# Mutating a minibinder against a TIGR00268 family protein

The target is a TIGR00268 family protein from unclassified Acidobacteriota.

Target sequence: MKELIHIRNTEGNIASPEEKENLLLARLAETPSLIVALSGGADSAYLAWAAHDVLGAGTLSVTALSPSYSAHDRAIVEEFVSKLGLRHEFIETREMDNPAYRANATDRCYFCKDELFSALDELARARGFAAVAYGVNADDTLDFRPGHRAATEHRVLAPLLDAGLSKAEIRLLSRRAGLPTWDRPSSACLASRLPYGTEVTPERLGLVERGLSDNSSE

Starting binder sequence: SKEEIREIIEEISAIEDVLRKNISALALYEKRKRHGEEVDIEELKEKVADFSRELLKKYDAKELAAILFNVYYDLGDIKRELEEMLQ

Modelled complex:
Amino acid sequence: MKELIHIRNTEGNIASPEEKENLLLARLAETPSLIVALSGGADSAYLAWAAHDVLGAGTLSVTALSPSYSAHDRAIVEEFVSKLGLRHEFIETREMDNPAYRANATDRCYFCKDELFSALDELARARGFAAVAYGVNADDTLDFRPGHRAATEHRVLAPLLDAGLSKAEIRLLSRRAGLPTWDRPSSACLASRLPYGTEVTPERLGLVERGLSDNSSE
Amino acid sequence: SKEEIREIIEEISAIEDVLRKNISALALYEKRKRHGEEVDIEELKEKVADFSRELLKKYDAKELAAILFNVYYDLGDIKRELEEMLQ
Repeated sequence: MKELIHIRNTEGNIASPEEKENLLLARLAETPSLIVALSGGADSAYLAWAAHDVLGAGTLSVTALSPSYSAHDRAIVEEFVSKLGLRHEFIETREMDNPAYRANATDRCYFCKDELFSALDELARARGFAAVAYGVNADDTLDFRPGHRAATEHRVLAPLLDAGLSKAEIRLLSRRAGLPTWDRPSSACLASRLPYGTEVTPERLGLVERGLSDNSSE
Repeated sequence: SKEEIREIIEEISAIEDVLRKNISALALYEKRKRHGEEVDIEELKEKVADFSRELLKKYDAKELAAILFNVYYDLGDIKRELEEMLQ
């Protein structure tokens, strides 16, 4: 907190959102090919769009399917990919096979992301992709988030963070690009709705999803 | 001394600003080219620093933007370390 309070005028104060987008494009151009983790939130969608713009056929967007991934977010991804003509695949992840994930402790997100990035690393290796990226932004407090620790251990690229793009800037730039996802909230897995310590089970995830659908009037 | 560290941070920040502007011009030129717009290399040369103009003799704009981003990124890491020393 002390450091962050004293450093309120950082790179964002100097660079415009447009300059940061150009930094992002330069960052993406460093690799000949890239797998992008696409969840259906604004950040991952913006990253997938930017990577597609720079690398064209060198981009593959990938969405992990599991009991924790909602049908609503899946529908959003399918529409987004179709509209933009992105190369895209779904893969299945097996975090539900991991007792440490099912325990639903405060580090649950580490095990989820660890499984995701292991699967994406294998896919990249099998298909000859040079790198994997995910859509963490500069506003995320990632030093203490278990999911980012997994990304660091797997050496997954964080291009939005590297370019200094905030959540608000990503939304602005997404809207300017005409992306239908520009105002989407971050995708939160269904397990995040369970109290810590409550075991993650397919039945409980189904109940969570049903409750969310009823409240959203979808 | 802490004053010397602050001066180095200011120097790095000035270099970062130059790099950011050059990277932005190069990346925008390449974006327009990818989208089929007419591009003018002489206009690009007017928007970048002398070192970029010299390097454009060897690298295309896409390659140069990537090279300059790597330098920019490393300077950011160094600056962050120096800022931590002021705590």

All structures and binding effects described here are computed predictions, not measurements.

## Around target Leu23 and Asp162

Round 1. Together, R20F, K31R, Y72D and E83V greatly weaken predicted binding. In the starting binder, Arg20 lies against target Ala15 and Leu23, Tyr72 also meets Leu23, Lys31 forms a salt bridge with target Glu21, and Glu83 makes no lasting contact. The variant cannot be placed reliably, so its contacts are unknown. A carboxylate beside nonpolar Leu23 is one possible cause. The starting design remains the parent sequence.

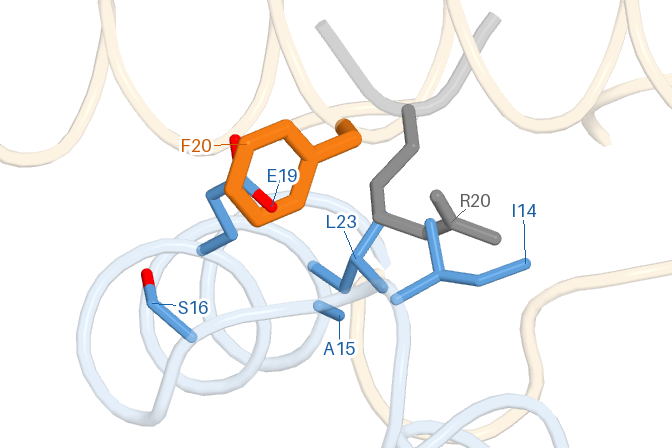
R20F overlaid on the parent pose, with the old side chain gray, the new one orange, and target residues including Ala15, Glu19 and Leu23 blue. Throughout, dashed lines are the polar contacts of just the one model drawn; the text goes by what most predictions agree on, which may be fewer bonds.

Round 2. With R20K, A65S, A66S and Y72F, the modelled grip on the target is far looser than before. Binder Ala65 grazes target Ala26 in the parent, and Ala66 rests on target Glu30. The serines add polarity there, while the other mutations alter side chains touching target Leu23. No dependable pose emerges to separate these effects, and the set is dropped.

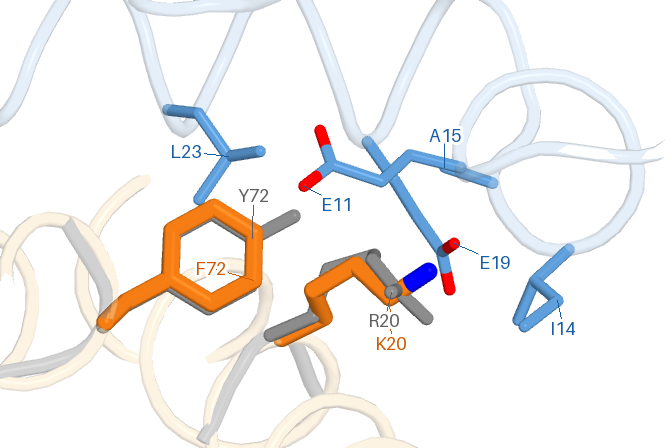
R20K and Y72F overlaid on the parent pose, near target Ala15, Glu19 and Leu23.

Round 3. Relative to the parent sequence, D17A, N70R and Y73F make the predicted interaction stronger. Binder Ala17 settles against target Gly12, whereas Asp17 had no consistent partner. Arg70 only brushes target Glu30, as Asn70 did, and Phe73 keeps the ring contact with target Asp162. Removing the charge at position 17 may allow a closer approach, but no mutation is tested alone. All three carry forward.

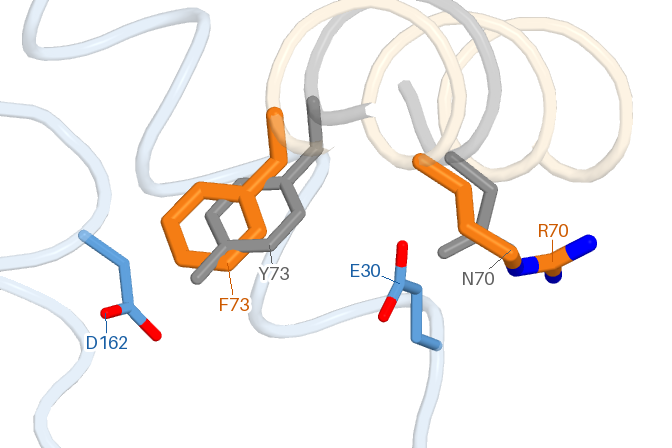
Y73F and N70R with target Glu30 and Asp162.

## Binder position 20 and the target loop

Round 4. When R20K alone goes into the binder, predicted affinity falls sharply. In the current parent, Arg20 on helix 1 donates a hydrogen bond to the backbone of target Gly12 and lies along target Asn13 and Leu23. The lysine variant has no trustworthy pose and is discarded. Since lysine is also positive, charge alone appears unable to replace arginine's flat, hydrogen-bonding guanidinium group.

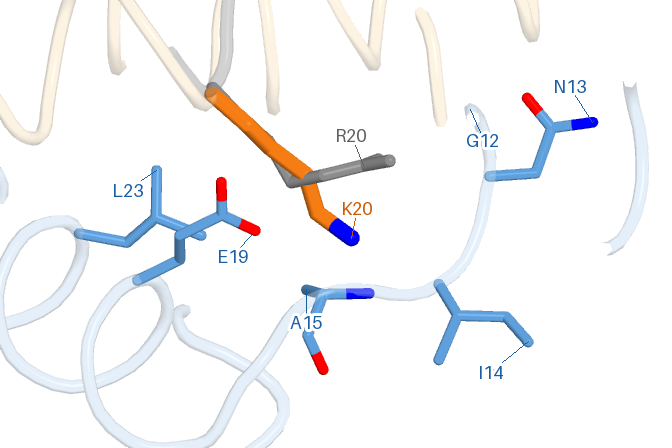
R20K overlaid on the parent pose, near target Gly12, Asn13 and Leu23.

Round 5. If the binder takes on R20Q, its engagement with the target is expected to be severely impaired. Glutamine can donate hydrogen bonds, but it is shorter than arginine and may not reach the backbone of target Gly12. The modelled complex is too uncertain to check this, and Arg20 stays.

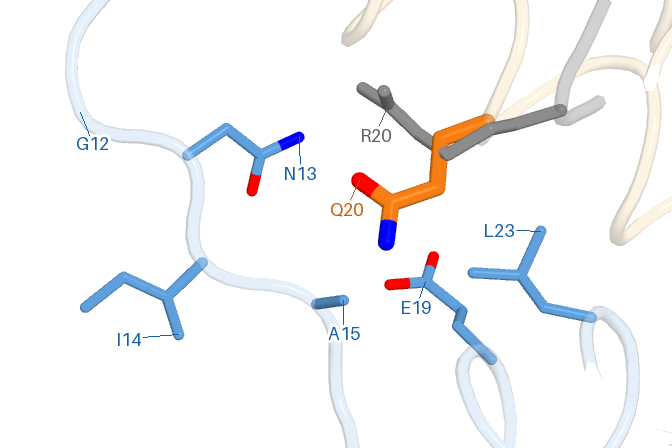
R20Q with target Gly12, Asn13, Glu19 and Leu23.

Round 6. R20V greatly strengthens predicted binding. Binder Val20 gives up the contacts with target Gly12 and Asn13 and sits against target Glu19 and Leu23. Elsewhere, binder Arg70 gains a salt bridge to target Glu30, though it also nears the positive target Arg27. A compact nonpolar side chain plausibly lets the helices seat better, whereas a long polar one may be tolerable only with an anchor like arginine's hydrogen bond. R20V joins the parent sequence.

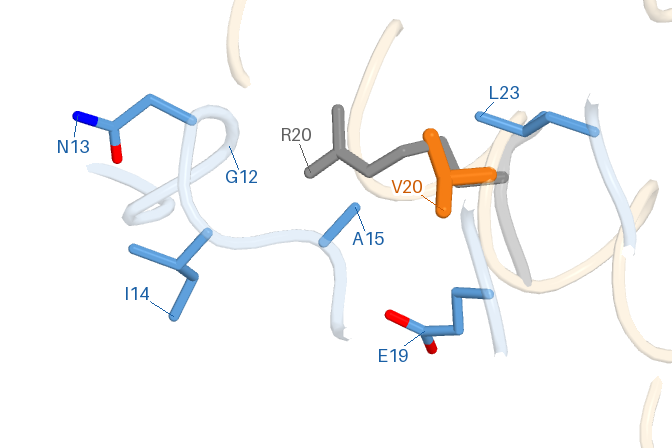
R20V with target Gly12, Asn13, Glu19 and Leu23.

## Around target Asp53, Glu30 and Asn13

Round 7. The variant carrying E3Q, R34L, K62Y and A66G has a much looser predicted grip. Leucine cannot reproduce binder Arg34's salt bridge with target Asp53 or its hydrogen bond to that residue's backbone. On helix 4, Lys62 and Ala66 had touched target Ala29 and Glu30, respectively, and glycine may also destabilize the helix. Glu3 had no regular partner. With no reliable pose, the cause stays unresolved and the parent stands.

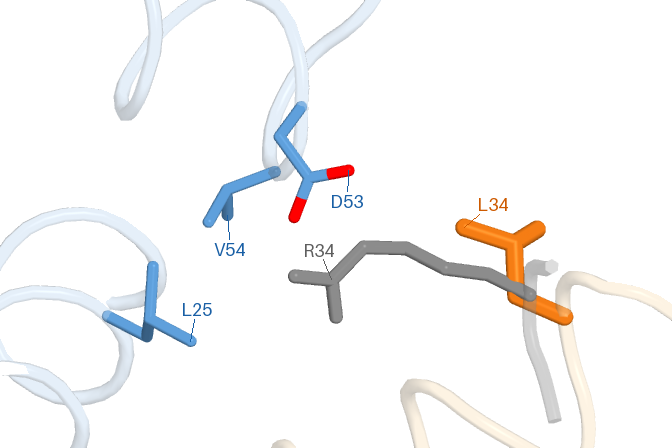
R34L overlaid on the parent pose, near target Leu25, Asp53 and Val54.

Round 8. Compared with the parent sequence, S13D makes the computed interaction weaker. Binder Ser13, on helix 1, has no persistent contact, and Asp13 only skims target Asn9 and Asn13. Such light contacts do not explain the loss, although partly shielding a charge from water could contribute. Ser13 is retained.

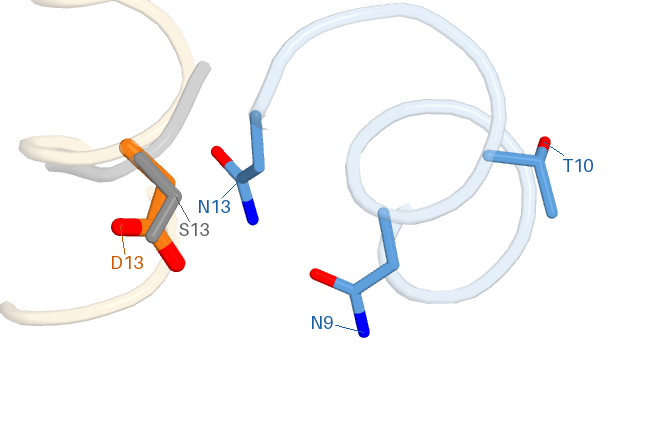
S13D with target Asn9, Thr10 and Asn13.

Round 9. When S1G, L28S, K31R and A66V enter the binder, predicted affinity rises. Binder Lys31 by now only leans on target Leu25. Arg31 keeps that contact and adds salt bridges to target Glu21 and Asp53, a span suited to its broad guanidinium. Val66 covers target Ala29 as well as Glu30. Ser28, like Leu28, grazes target Asn22, and position 1 stays unengaged.

Elsewhere, binder Glu11 gains contact with target Ile5, while binder Val20, Phe69 and Arg70 draw away from target Leu23, Asp162 and Arg27, respectively. The new salt bridges and fuller packing are plausible contributors, though neither is isolated. All four mutations carry forward.

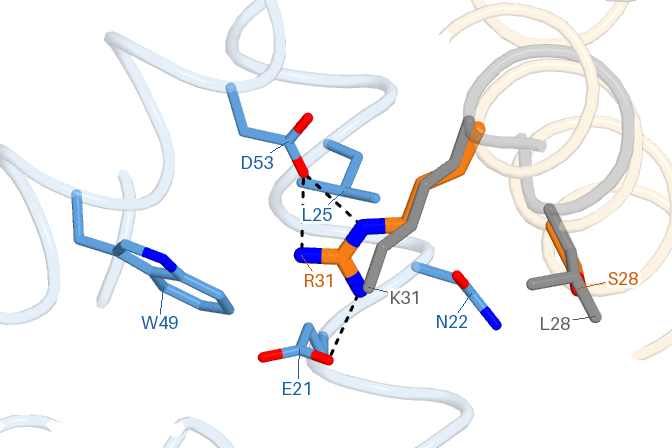
K31R and L28S with target Glu21, Asn22, Leu25 and Asp53.

## The target's central helix and its surroundings

Round 10. If the binder adopts E11S, I23V and A65Q, its engagement is predicted to be roughly preserved. Ser11 loses the contact with target Ile5, Val23 still meets target Leu23, and Gln65 rests more fully on target Ala26 than alanine did. Binder Arg70 again approaches target Arg27. Gains and losses may cancel, and the parent sequence is kept.

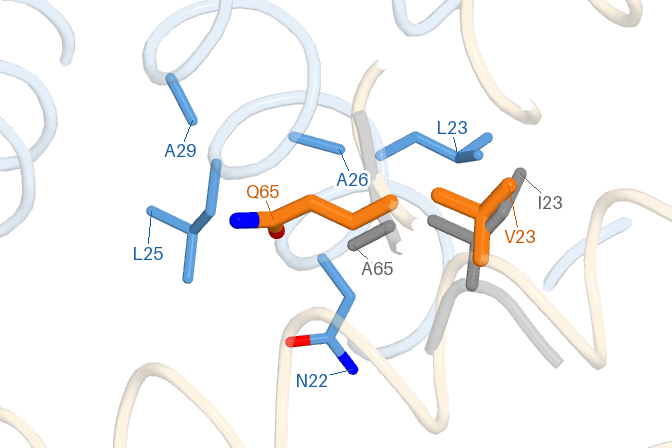
I23V and A65Q with target Asn22, Leu23, Ala26 and Ala29.

Round 11. S13H, A17L, R31Y and R70Y together weaken modelled binding drastically. Neutral tyrosines cannot maintain the salt bridges from binder Arg31 to target Glu21 and Asp53, or from Arg70 to target Glu30. Bulk also grows at the previously unengaged position 13 and at position 17, where alanine lightly touched target Arg8 and Ile14. Lost charge pairing is a reasonable suspect, but no credible pose confirms it. The set is rejected.

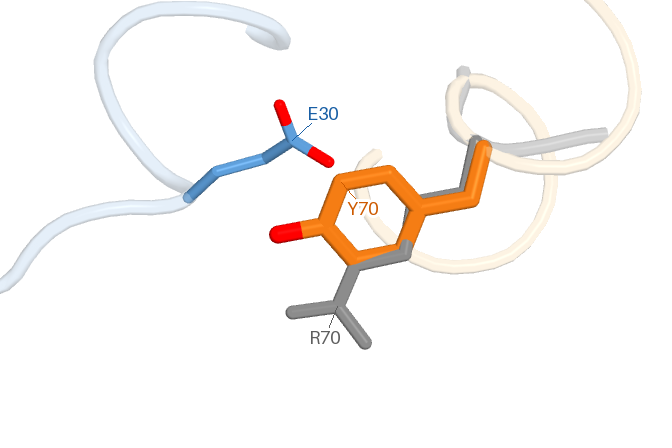
R70Y overlaid on the parent pose, near target Glu30.

Round 12. With E10K, K47E and D77Q, the computed grip is about as tight as before. These binder positions, on helices 1, 2 and 4, make no sustained target contact in either design, which may explain why they tolerate changes of charge. Binder Arg70 moves near target Arg27 without evident cost. The parent sequence is unchanged.

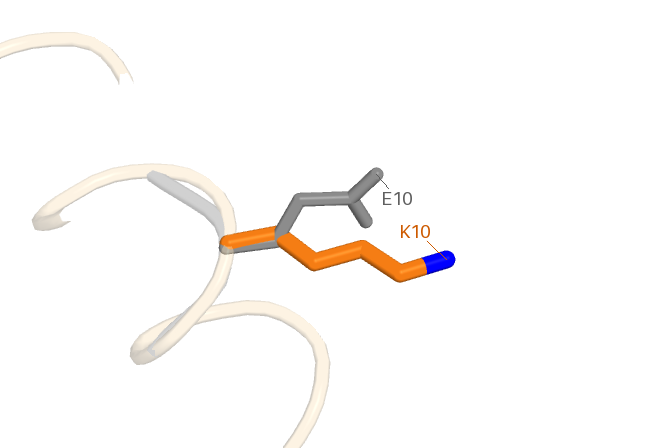
E10K with the parent overlaid on the new pose and no target residue close enough to draw.

Round 13. Against the parent sequence, V20R, S28R, R31K and F69R make the predicted interaction far weaker. Binder Phe69 normally spreads its ring across target Leu23, Ala26 and Arg27, so arginine would bring positive charge to a largely nonpolar patch beside a like charge. The set also undoes the favorable Val20, shortens the salt-bridging side chain at position 31 and adds bulk near target Asn22. Any of these could matter, as the variant has no clear placement. None is kept.

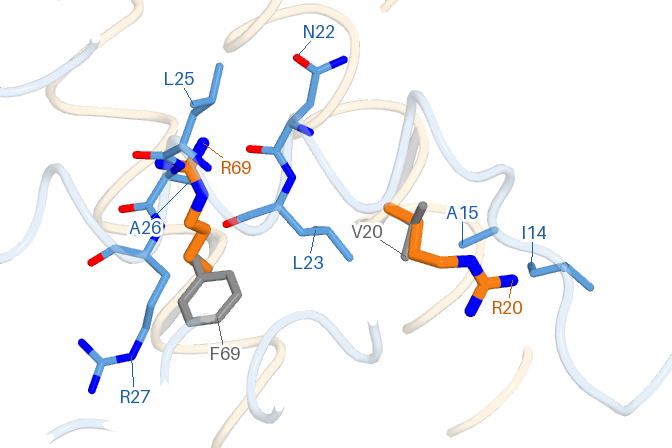
F69R and V20R overlaid on the parent pose, near target Ala15, Leu23, Ala26 and Arg27.

Round 14. When E11I, K21A, H35K and F69D are introduced, predicted affinity drops steeply. In the parent, binder Glu11 touches target Ile5, Lys21 forms a salt bridge with target Glu19, and His35 hydrogen-bonds to target Asp53. Alanine cannot make that bridge, and a small, charged aspartate is unlikely to replace Phe69's ring against target Leu23. The new contacts cannot be assigned, and the parent stays.

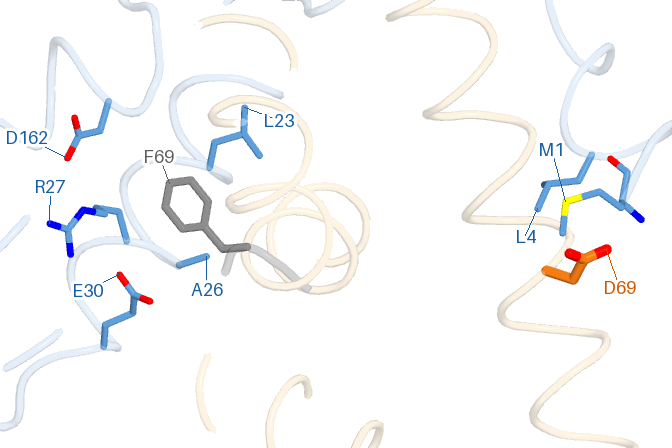
F69D overlaid on the parent pose, near target Leu23, Ala26, Arg27 and Asp162.

Round 15. If the binder acquires E10I, S24I and F69L, its engagement is expected to suffer badly. Binder Ser24 fits against target Glu19 and Asn22 and hydrogen-bonds to the latter, while isoleucine is bulkier and lacks a hydroxyl. Leu69 stays nonpolar but offers less surface than phenylalanine. Glu10 has no stable contact, so the other two sites seem likelier causes, though no convincing pose distinguishes them. The variant is set aside.

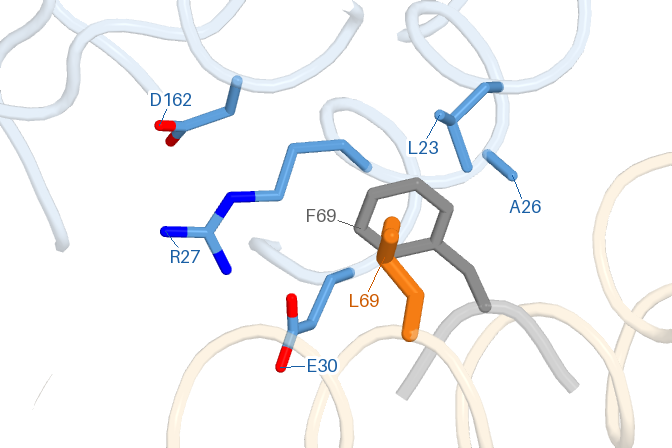
F69L with target Leu23, Ala26 and Arg27.

Round 16. E10F, I23A, S28M and Y72N greatly weaken predicted binding. Binder Ile23 and Tyr72 both press against target Leu23, and their smaller replacements would probably leave it poorly covered. Phe10 and Met28 add nonpolar bulk where the parent makes little or no contact. The variant's placement is uncertain, so this reading is tentative, and the parent sequence is retained.

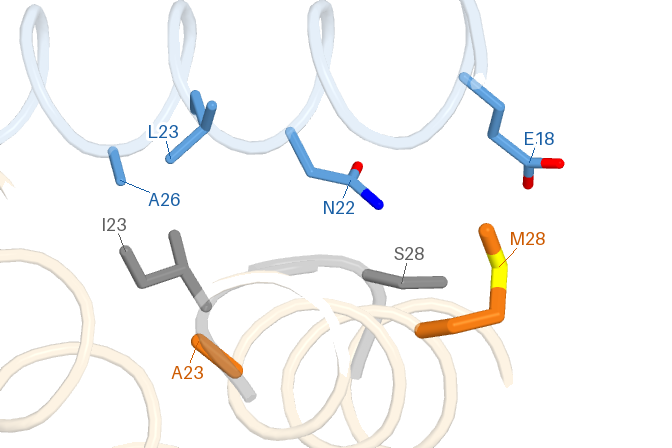
I23A and S28M with target Asn22, Leu23 and Ala26.

## The whole interface

The best design comes from round 9 and is predicted to bind far better than the start, with a confidently modelled interface. It carries S1G, D17A, R20V, L28S, K31R, A66V, N70R and Y73F.

Final binder sequence: GKEEIREIIEEISAIEAVLVKNISALASYERRKRHGEEVDIEELKEKVADFSRELLKKYDAKELAVILFRVYFDLGDIKRELEEMLQ

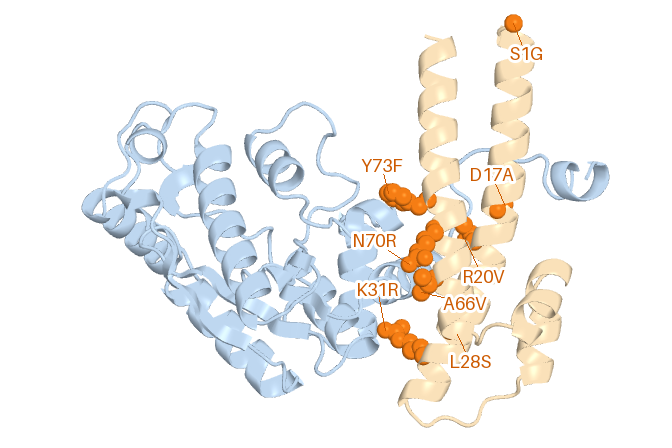
The final complex, with the target pale blue, the binder pale orange and side chains that differ from the start as orange spheres.

The predictions favor a nonpolar center supplied by binder helices 1 and 4. Ile23 and the aromatic Phe69 and Tyr72 surround target Leu23, Val66 meets target Ala29 and Glu30, and Phe73 lies on target Asp162. The clearest single preference is at binder position 20, where compact valine outperforms arginine, and lysine and glutamine fare much worse than either.

Around this center, the favored design matches the target's acidic residues: binder Lys21 pairs with Glu19, Arg31 with Glu21 and Asp53, Arg34 and His35 with Asp53, and Arg70 with Glu30. The binder's small Ser24 supplies a hydrogen bond to target Asn22.

The predictions disfavor aspartate at binder position 13. They also argue against removing the salt bridges, enlarging Ser24, cutting Ile23 down to alanine, or replacing the rings at positions 69 and 72 with smaller or charged side chains, although these cautions rest on mutations made in combination.